The target is a DUF4440 domain-containing protein from Lactobacillaceae.

Target sequence: MEKNKAIDGYRQFNVAMRNSDVTTLKQLLSSDFTLTHMSGFVQPIDQWLAQIANGQMHYFSSREQSVNARAIKNGWQVTGNNIVNAQINRGIRTDWQLHTVMEIIEKDGIPVIQKAVVTPY

Starting minibinder: MDEIRREALEAARRIIEEGPEAYERERDALERAARASKDEAQRQGFLELLAFGGIRAFPHNLRRFLRRSGLDQ

Here is the predicted structure of the unmutated complex.
């Protein structure tokens, strides 16, 4: 898999997320996908997608500040810094500076995101 | 003295002690503290508590949230 295809997977994830597009997210993510939030909470895919669908997690925009990719044994580690405007758990809509590390592998010519770990920057 | 901050810390401790069901009762104090905080690190901590303080599955993760946020005592 080319580096640019892995970076495109990261970007498609952010577009789908800010559009609350759970159908596309489900296609981009492995069935075992987990999201580690900045809190350290590790959230399974089905729970996270359900919360996007019901508005409990609402991402309004995601502005990419940087992105890199580093080759790993089975694919790419994609690291990005985005400013994400979100209302998490029906709280305060605010900008979050989020550093996201994703493992992305290729399955049948398609990038598939295995996990994402998010920390503040 | 910052009474709003003090109330929010008590609210967070009550969520830990009583469980995430107390979160809905205590959200207003967390929100006020997040809006009023002048220190960016404290504001970030209260925003994280407001965002994740209702998570039922990992009560020990809530204590970790507080510790990383500098809000545990």

Every structure here, and every gain, loss or tie, is a computed estimate rather than a measurement.

## Step 1

What happens with E48→Y/I55→F/R68→I in the binder's helix 3, following loop and helix 4?

Prediction: The modelled interface is essentially unchanged, so the starting design remains the baseline. Y48 adds hydrogen bonds to target S39, and F55 reaches beyond target F41 to Q51, M57 and N89. Lost hydrogen bonds to target M38 and N89 may offset these gains.

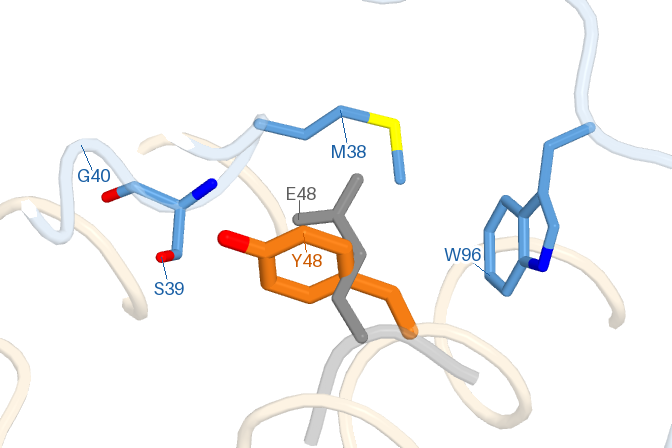
E48→Y beside target M38, S39 and W96, with the old side chain gray, the new orange and the target blue. The close-ups each come from a single predicted structure, whose polar contacts are dashed; the description keeps to bonds found in a majority of the models.

## Step 2

How does E31→M/E48→K/F65→Q, spanning helices 2 to 4, fare?

Prediction: Binding is predicted to weaken, and the baseline stays. The original residues touch target I92, M38/W96 and S39, respectively. The variant has no reliable pose to explain the loss.

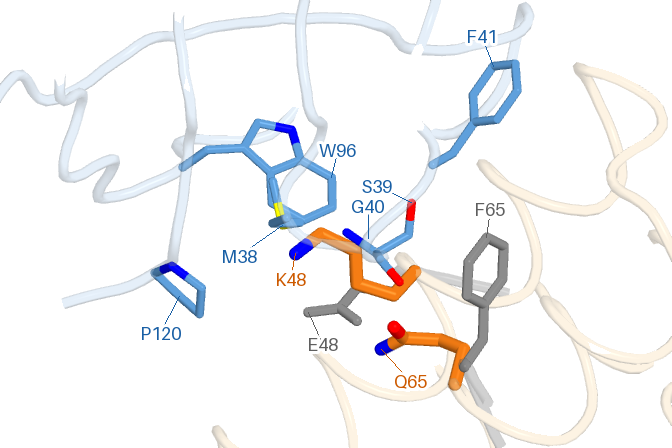
E48→K/F65→Q overlaid on the baseline pose, near target M38, S39 and W96.

## Step 3

What about R35→H in helix 2, within R35→H/E48→Y/I55→R?

Prediction: The modelled interface deteriorates; the baseline stands. Placement is uncertain, but tyrosine 48 was tolerated earlier, so suspicion falls on disturbing R35 against target I92 or putting a charge against target F41.

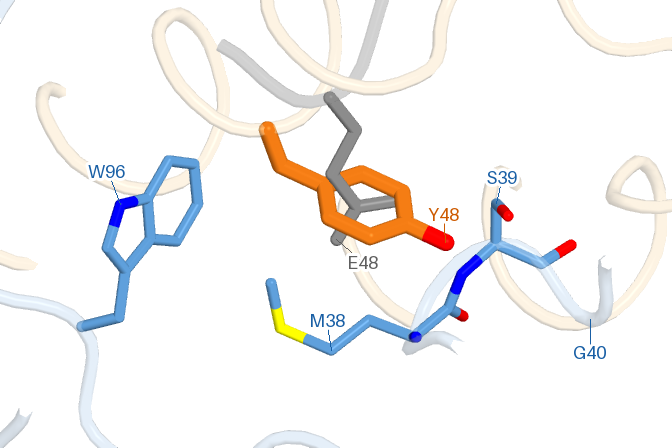
E48→Y near target M38, S39 and W96.

## Step 4

Does E31→R/Q44→R/F52→A, in helices 2 and 3, help?

Prediction: These replacements are predicted to weaken binding and are dropped. No dependable pose emerges. Alanine plausibly cannot fill the space F52 occupies against target H37, M38, S39 and I88, though the arginines may also contribute.

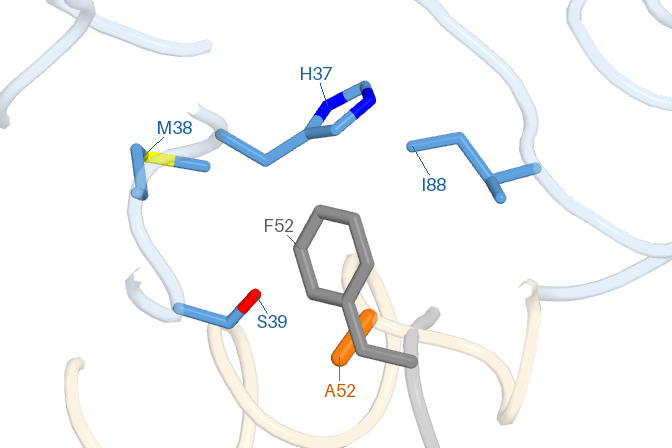
F52→A near target H37, M38, S39 and I88.

## Step 5

In the same helices, what does Y23→W/Q44→M/E48→M do?

Prediction: The modelled interface improves, giving a new baseline. W23 packs on target R90, M44 keeps the contact with target W96, and M48 lies against target M38 and S39. Flexible, nonpolar methionine may suit this greasy patch better than glutamate. The pose also shifts, bringing helix 4 against target S39 and G40, so credit is shared.

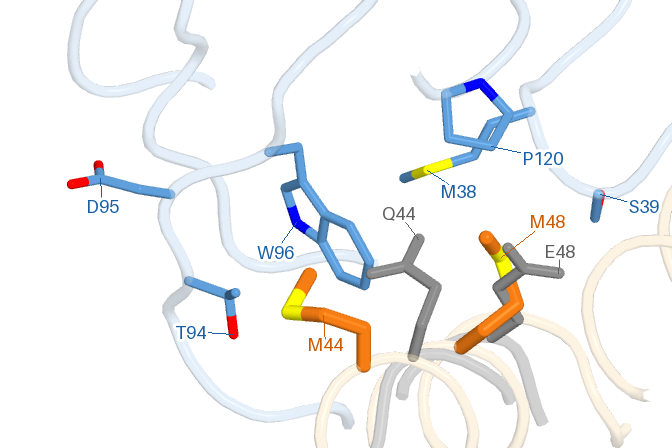
E48→M/Q44→M near target M38, S39 and W96.

## Step 6

How does W23→Y/L47→K/R56→D, in helix 2, helix 3 and the following loop, compare?

Prediction: It is predicted to strengthen binding and becomes the baseline. Y23 only grazes target R90, K47 keeps target T94 and W96 but loses I92, and D56 brushes target F41. Binder M44 gains target T94, yet the contacts hardly explain the improvement.

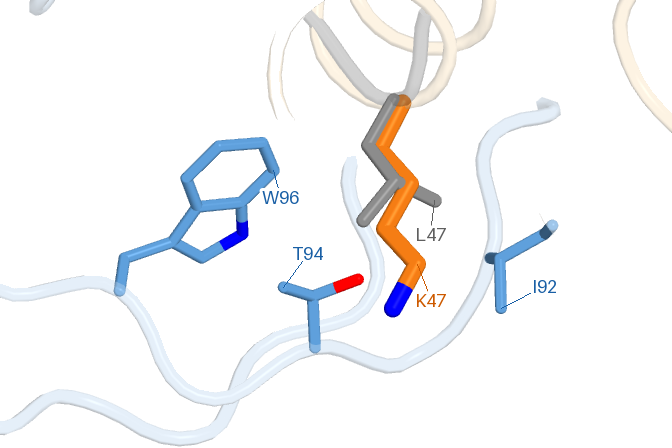
L47→K beside target I92, T94 and W96.

## Step 7

What follows from R35→Y/M48→V/A51→K/P59→K, across helices 2 to 4?

Prediction: The modelled interface deteriorates sharply, leaving the baseline in place. No pose is trustworthy. A51 sits against target I88, its backbone hydrogen-bonded to target N89, so lysine may not fit. Valine may also fall short of methionine's reach.

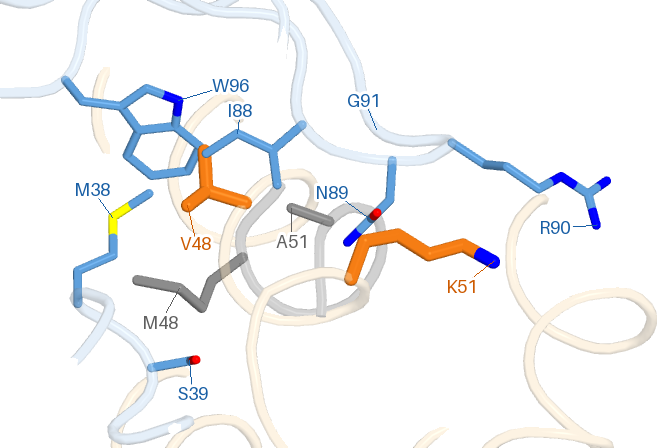
M48→V/A51→K overlaid on the baseline pose, near target M38, I88, N89 and W96.

## Step 8

And R35→I/A51→M/F52→G/N61→L, in those same helices?

Prediction: Much weaker binding is expected, and the set is discarded. The pose is unresolved. Methionine may crowd target I88, while glycine removes F52's ring and tends to destabilize helices. The old contacts of R35 and N61, with target I92 and G40, are also at risk.

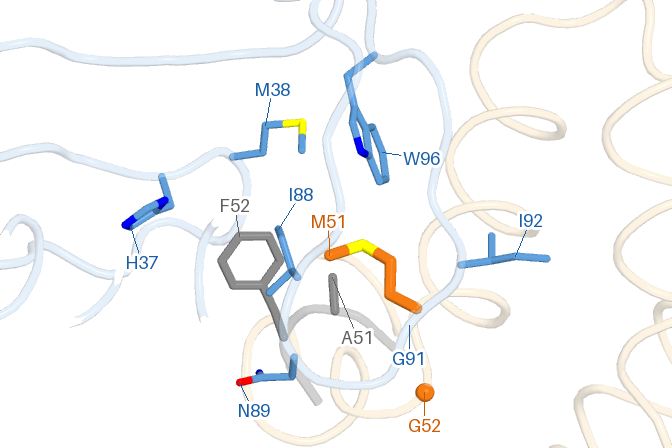
A51→M/F52→G near target H37, M38, I88 and N89.

## Step 9

What comes of E24→D/M44→Q/F65→A, one each in helices 2, 3 and 4?

Prediction: Binding is predicted to weaken greatly, so the baseline holds. E24 forms a salt bridge with target R90, M44 packs on target T94 and W96, and F65 on target P120. Without a credible new pose, the cause stays open.

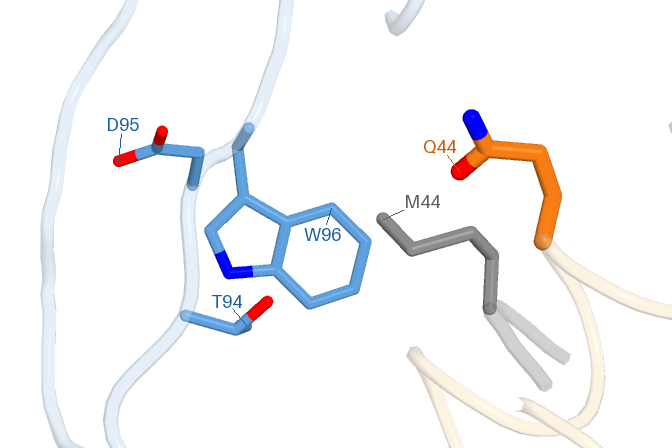
M44→Q near target T94, D95 and W96.

## Step 10

How does M44→Q/K47→L/F58→N, in helix 3 and its following loop, perform?

Prediction: The modelled interface improves, and this becomes the baseline. L47 regains target I92 alongside W96, a natural setting for leucine, while binder F52 gains target F41. Q44 scarcely reaches target W96, and position 58 makes no steady contact before or after. Evidently glutamine 44 can be tolerated.

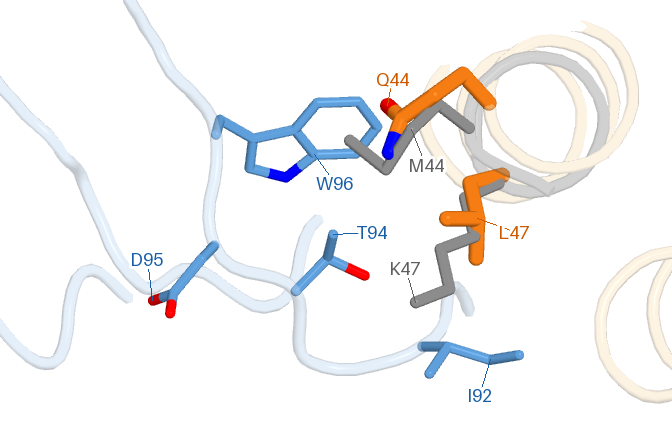
K47→L/M44→Q beside target I92, T94 and W96.

## Step 11

What does A34→F/L50→F/F52→I do to helices 2 and 3?

Prediction: The modelled interface deteriorates markedly; the baseline is retained. Both new rings pack on target I92, but I52 keeps only target S39, losing H37, M38, F41 and I88. Hydrophobicity alone seems no substitute for phenylalanine's broad face, although the added bulk could also matter.

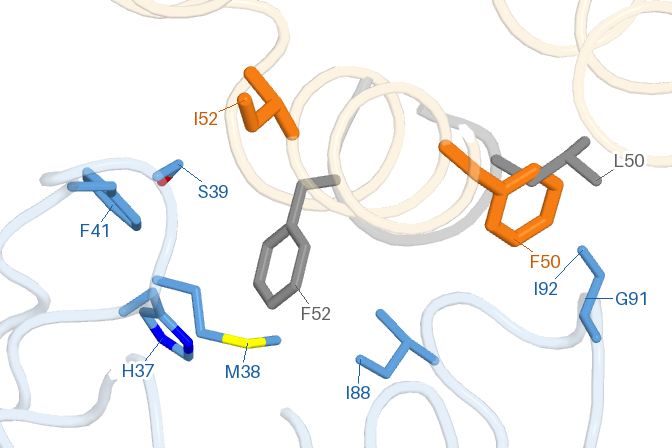
F52→I/L50→F near target H37, M38, F41, I88 and I92.

## Step 12

What is the effect of R27→G alone, in helix 2?

Prediction: This replacement is predicted to strengthen binding and is carried forward. R27 hydrogen-bonds to the backbone of target R90 but also puts two positive charges together. Glycine may relieve that repulsion, and binder Y23 and E24 now hydrogen-bond to R90. Some packing on target I88 and I92 is lost.

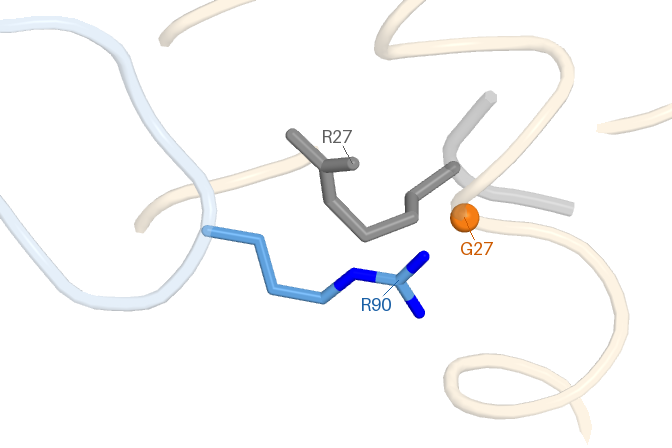
R27→G beside target R90.

## Step 13

Within helix 3, how does E40→S/A51→L/F52→T fare?

Prediction: Far weaker binding is predicted, so the baseline is kept. The variant cannot be placed reliably. E40 only skims target T94, which points instead to crowding at target I88 by L51, or to the loss of F52's ring.

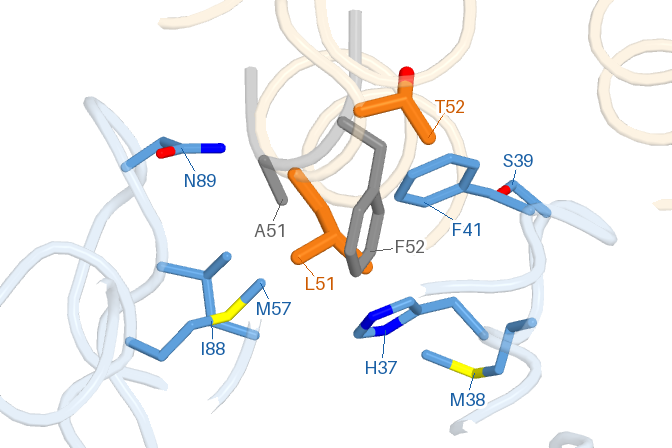
A51→L/F52→T near target H37, M38, F41 and I88.

## Step 14

What about E31→D/A51→P/F65→Y, across helices 2 to 4?

Prediction: The modelled interface deteriorates severely, and the baseline stands. With no convincing pose, causes are conjecture. Proline may distort helix 3 beside target I88 and N89, and shortening E31 may break its salt bridge with target R90.

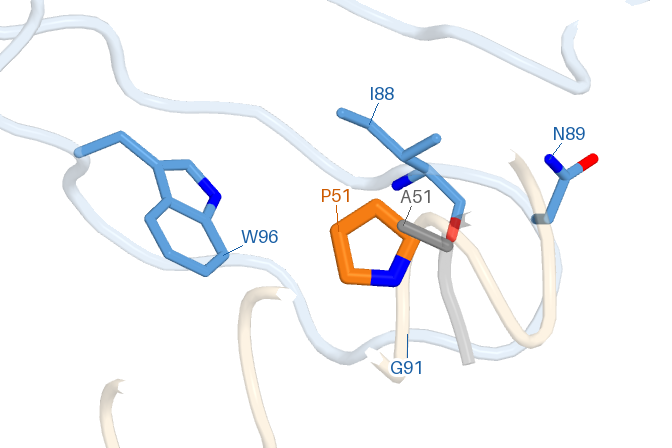
A51→P overlaid on the baseline pose, near target I88 and N89.

## Step 15

Where does E24→D/G27→R/F46→L/F65→A, in the same helices, lead?

Prediction: Stronger binding is predicted, making this the baseline. D24 forms a salt bridge with target R90, perhaps offsetting the like charge of R27, which regains its hydrogen bond there. Binder E31 and R35 pack on target I92 again. Neither L46 nor A65 steadily touches the target. D24 and A65 also appeared in step 9, so their effect seems to depend on context.

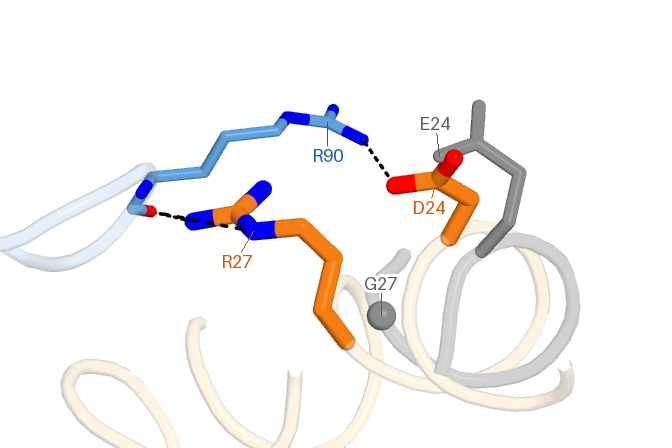
G27→R/E24→D beside target R90.

## Step 16

What does E31→K/L50→F/D56→Q bring to helix 2, helix 3 and the following loop?

Prediction: The modelled interface deteriorates substantially, so nothing carries forward. F50 trades target I92 for G91, Q56 hardly touches target F41, and binder D24 and R27 lose their polar bonds to target R90. The larger ring or K31's positive charge may unsettle this target loop.

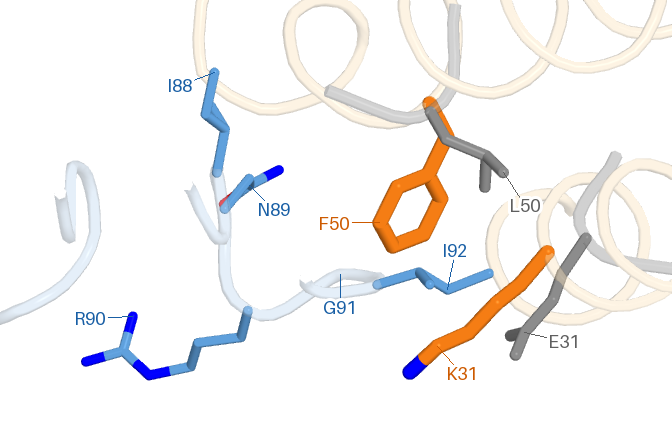
L50→F/E31→K near target R90, G91 and I92.

## Step 17

How does M48→V/I55→V/D56→R/R68→Y, from helix 3 to helix 4, compare?

Prediction: Binding is predicted to weaken considerably, and the baseline stays. V48 keeps target M38 and W96 but exchanges P120 for S39, while positions 55 and 56 both lose target F41. The pose shifts, and new contacts with target D95, Q97 and P120 apparently fail to compensate.

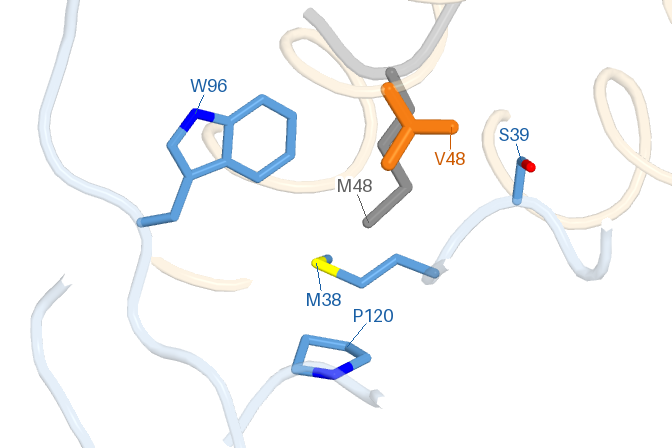
M48→V near target M38, S39, W96 and P120.

## What the predictions favor

The best design comes from step 15, with a confidently modelled interface and far stronger predicted binding than the start. It retains E24→D/F46→L/E48→M/R56→D/F58→N/F65→A.

Final sequence: MDEIRREALEAARRIIEEGPEAYDRERDALERAARASKDEAQRQGLLMLLAFGGIDANPHNLRRALRRSGLDQ

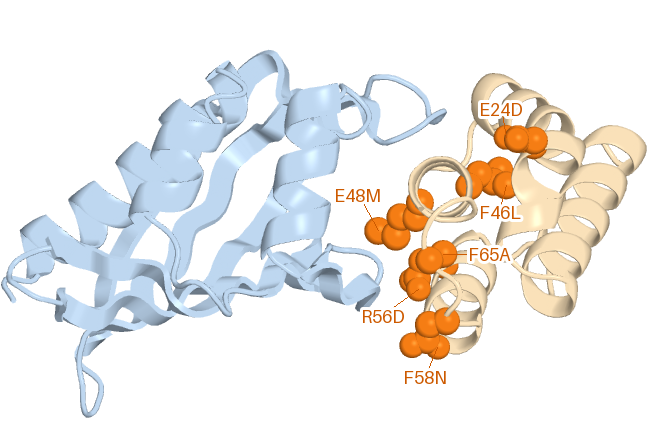
The final complex, with the target pale blue, the binder pale orange and changed side chains as orange spheres.

The predictions favor a largely nonpolar helix 3: leucines at binder positions 47 and 50 against target I92, methionine at 48 against target M38 and W96, alanine at 51 against target I88, and phenylalanine at 52 across target H37, M38, S39, F41 and I88. Binder I55 and D56 cover target F41, while N61 and R64 hydrogen-bond to the target backbone at G40 and S39.

Target R90 appears to welcome an acidic partner at binder position 24. Position 27 can hold glycine or arginine, depending on the surrounding residues.

The predictions disfavor enlarging A51, shrinking F52, valine at 48 and phenylalanine at 50. These always came with other replacements, so they are recurring warnings rather than isolated effects.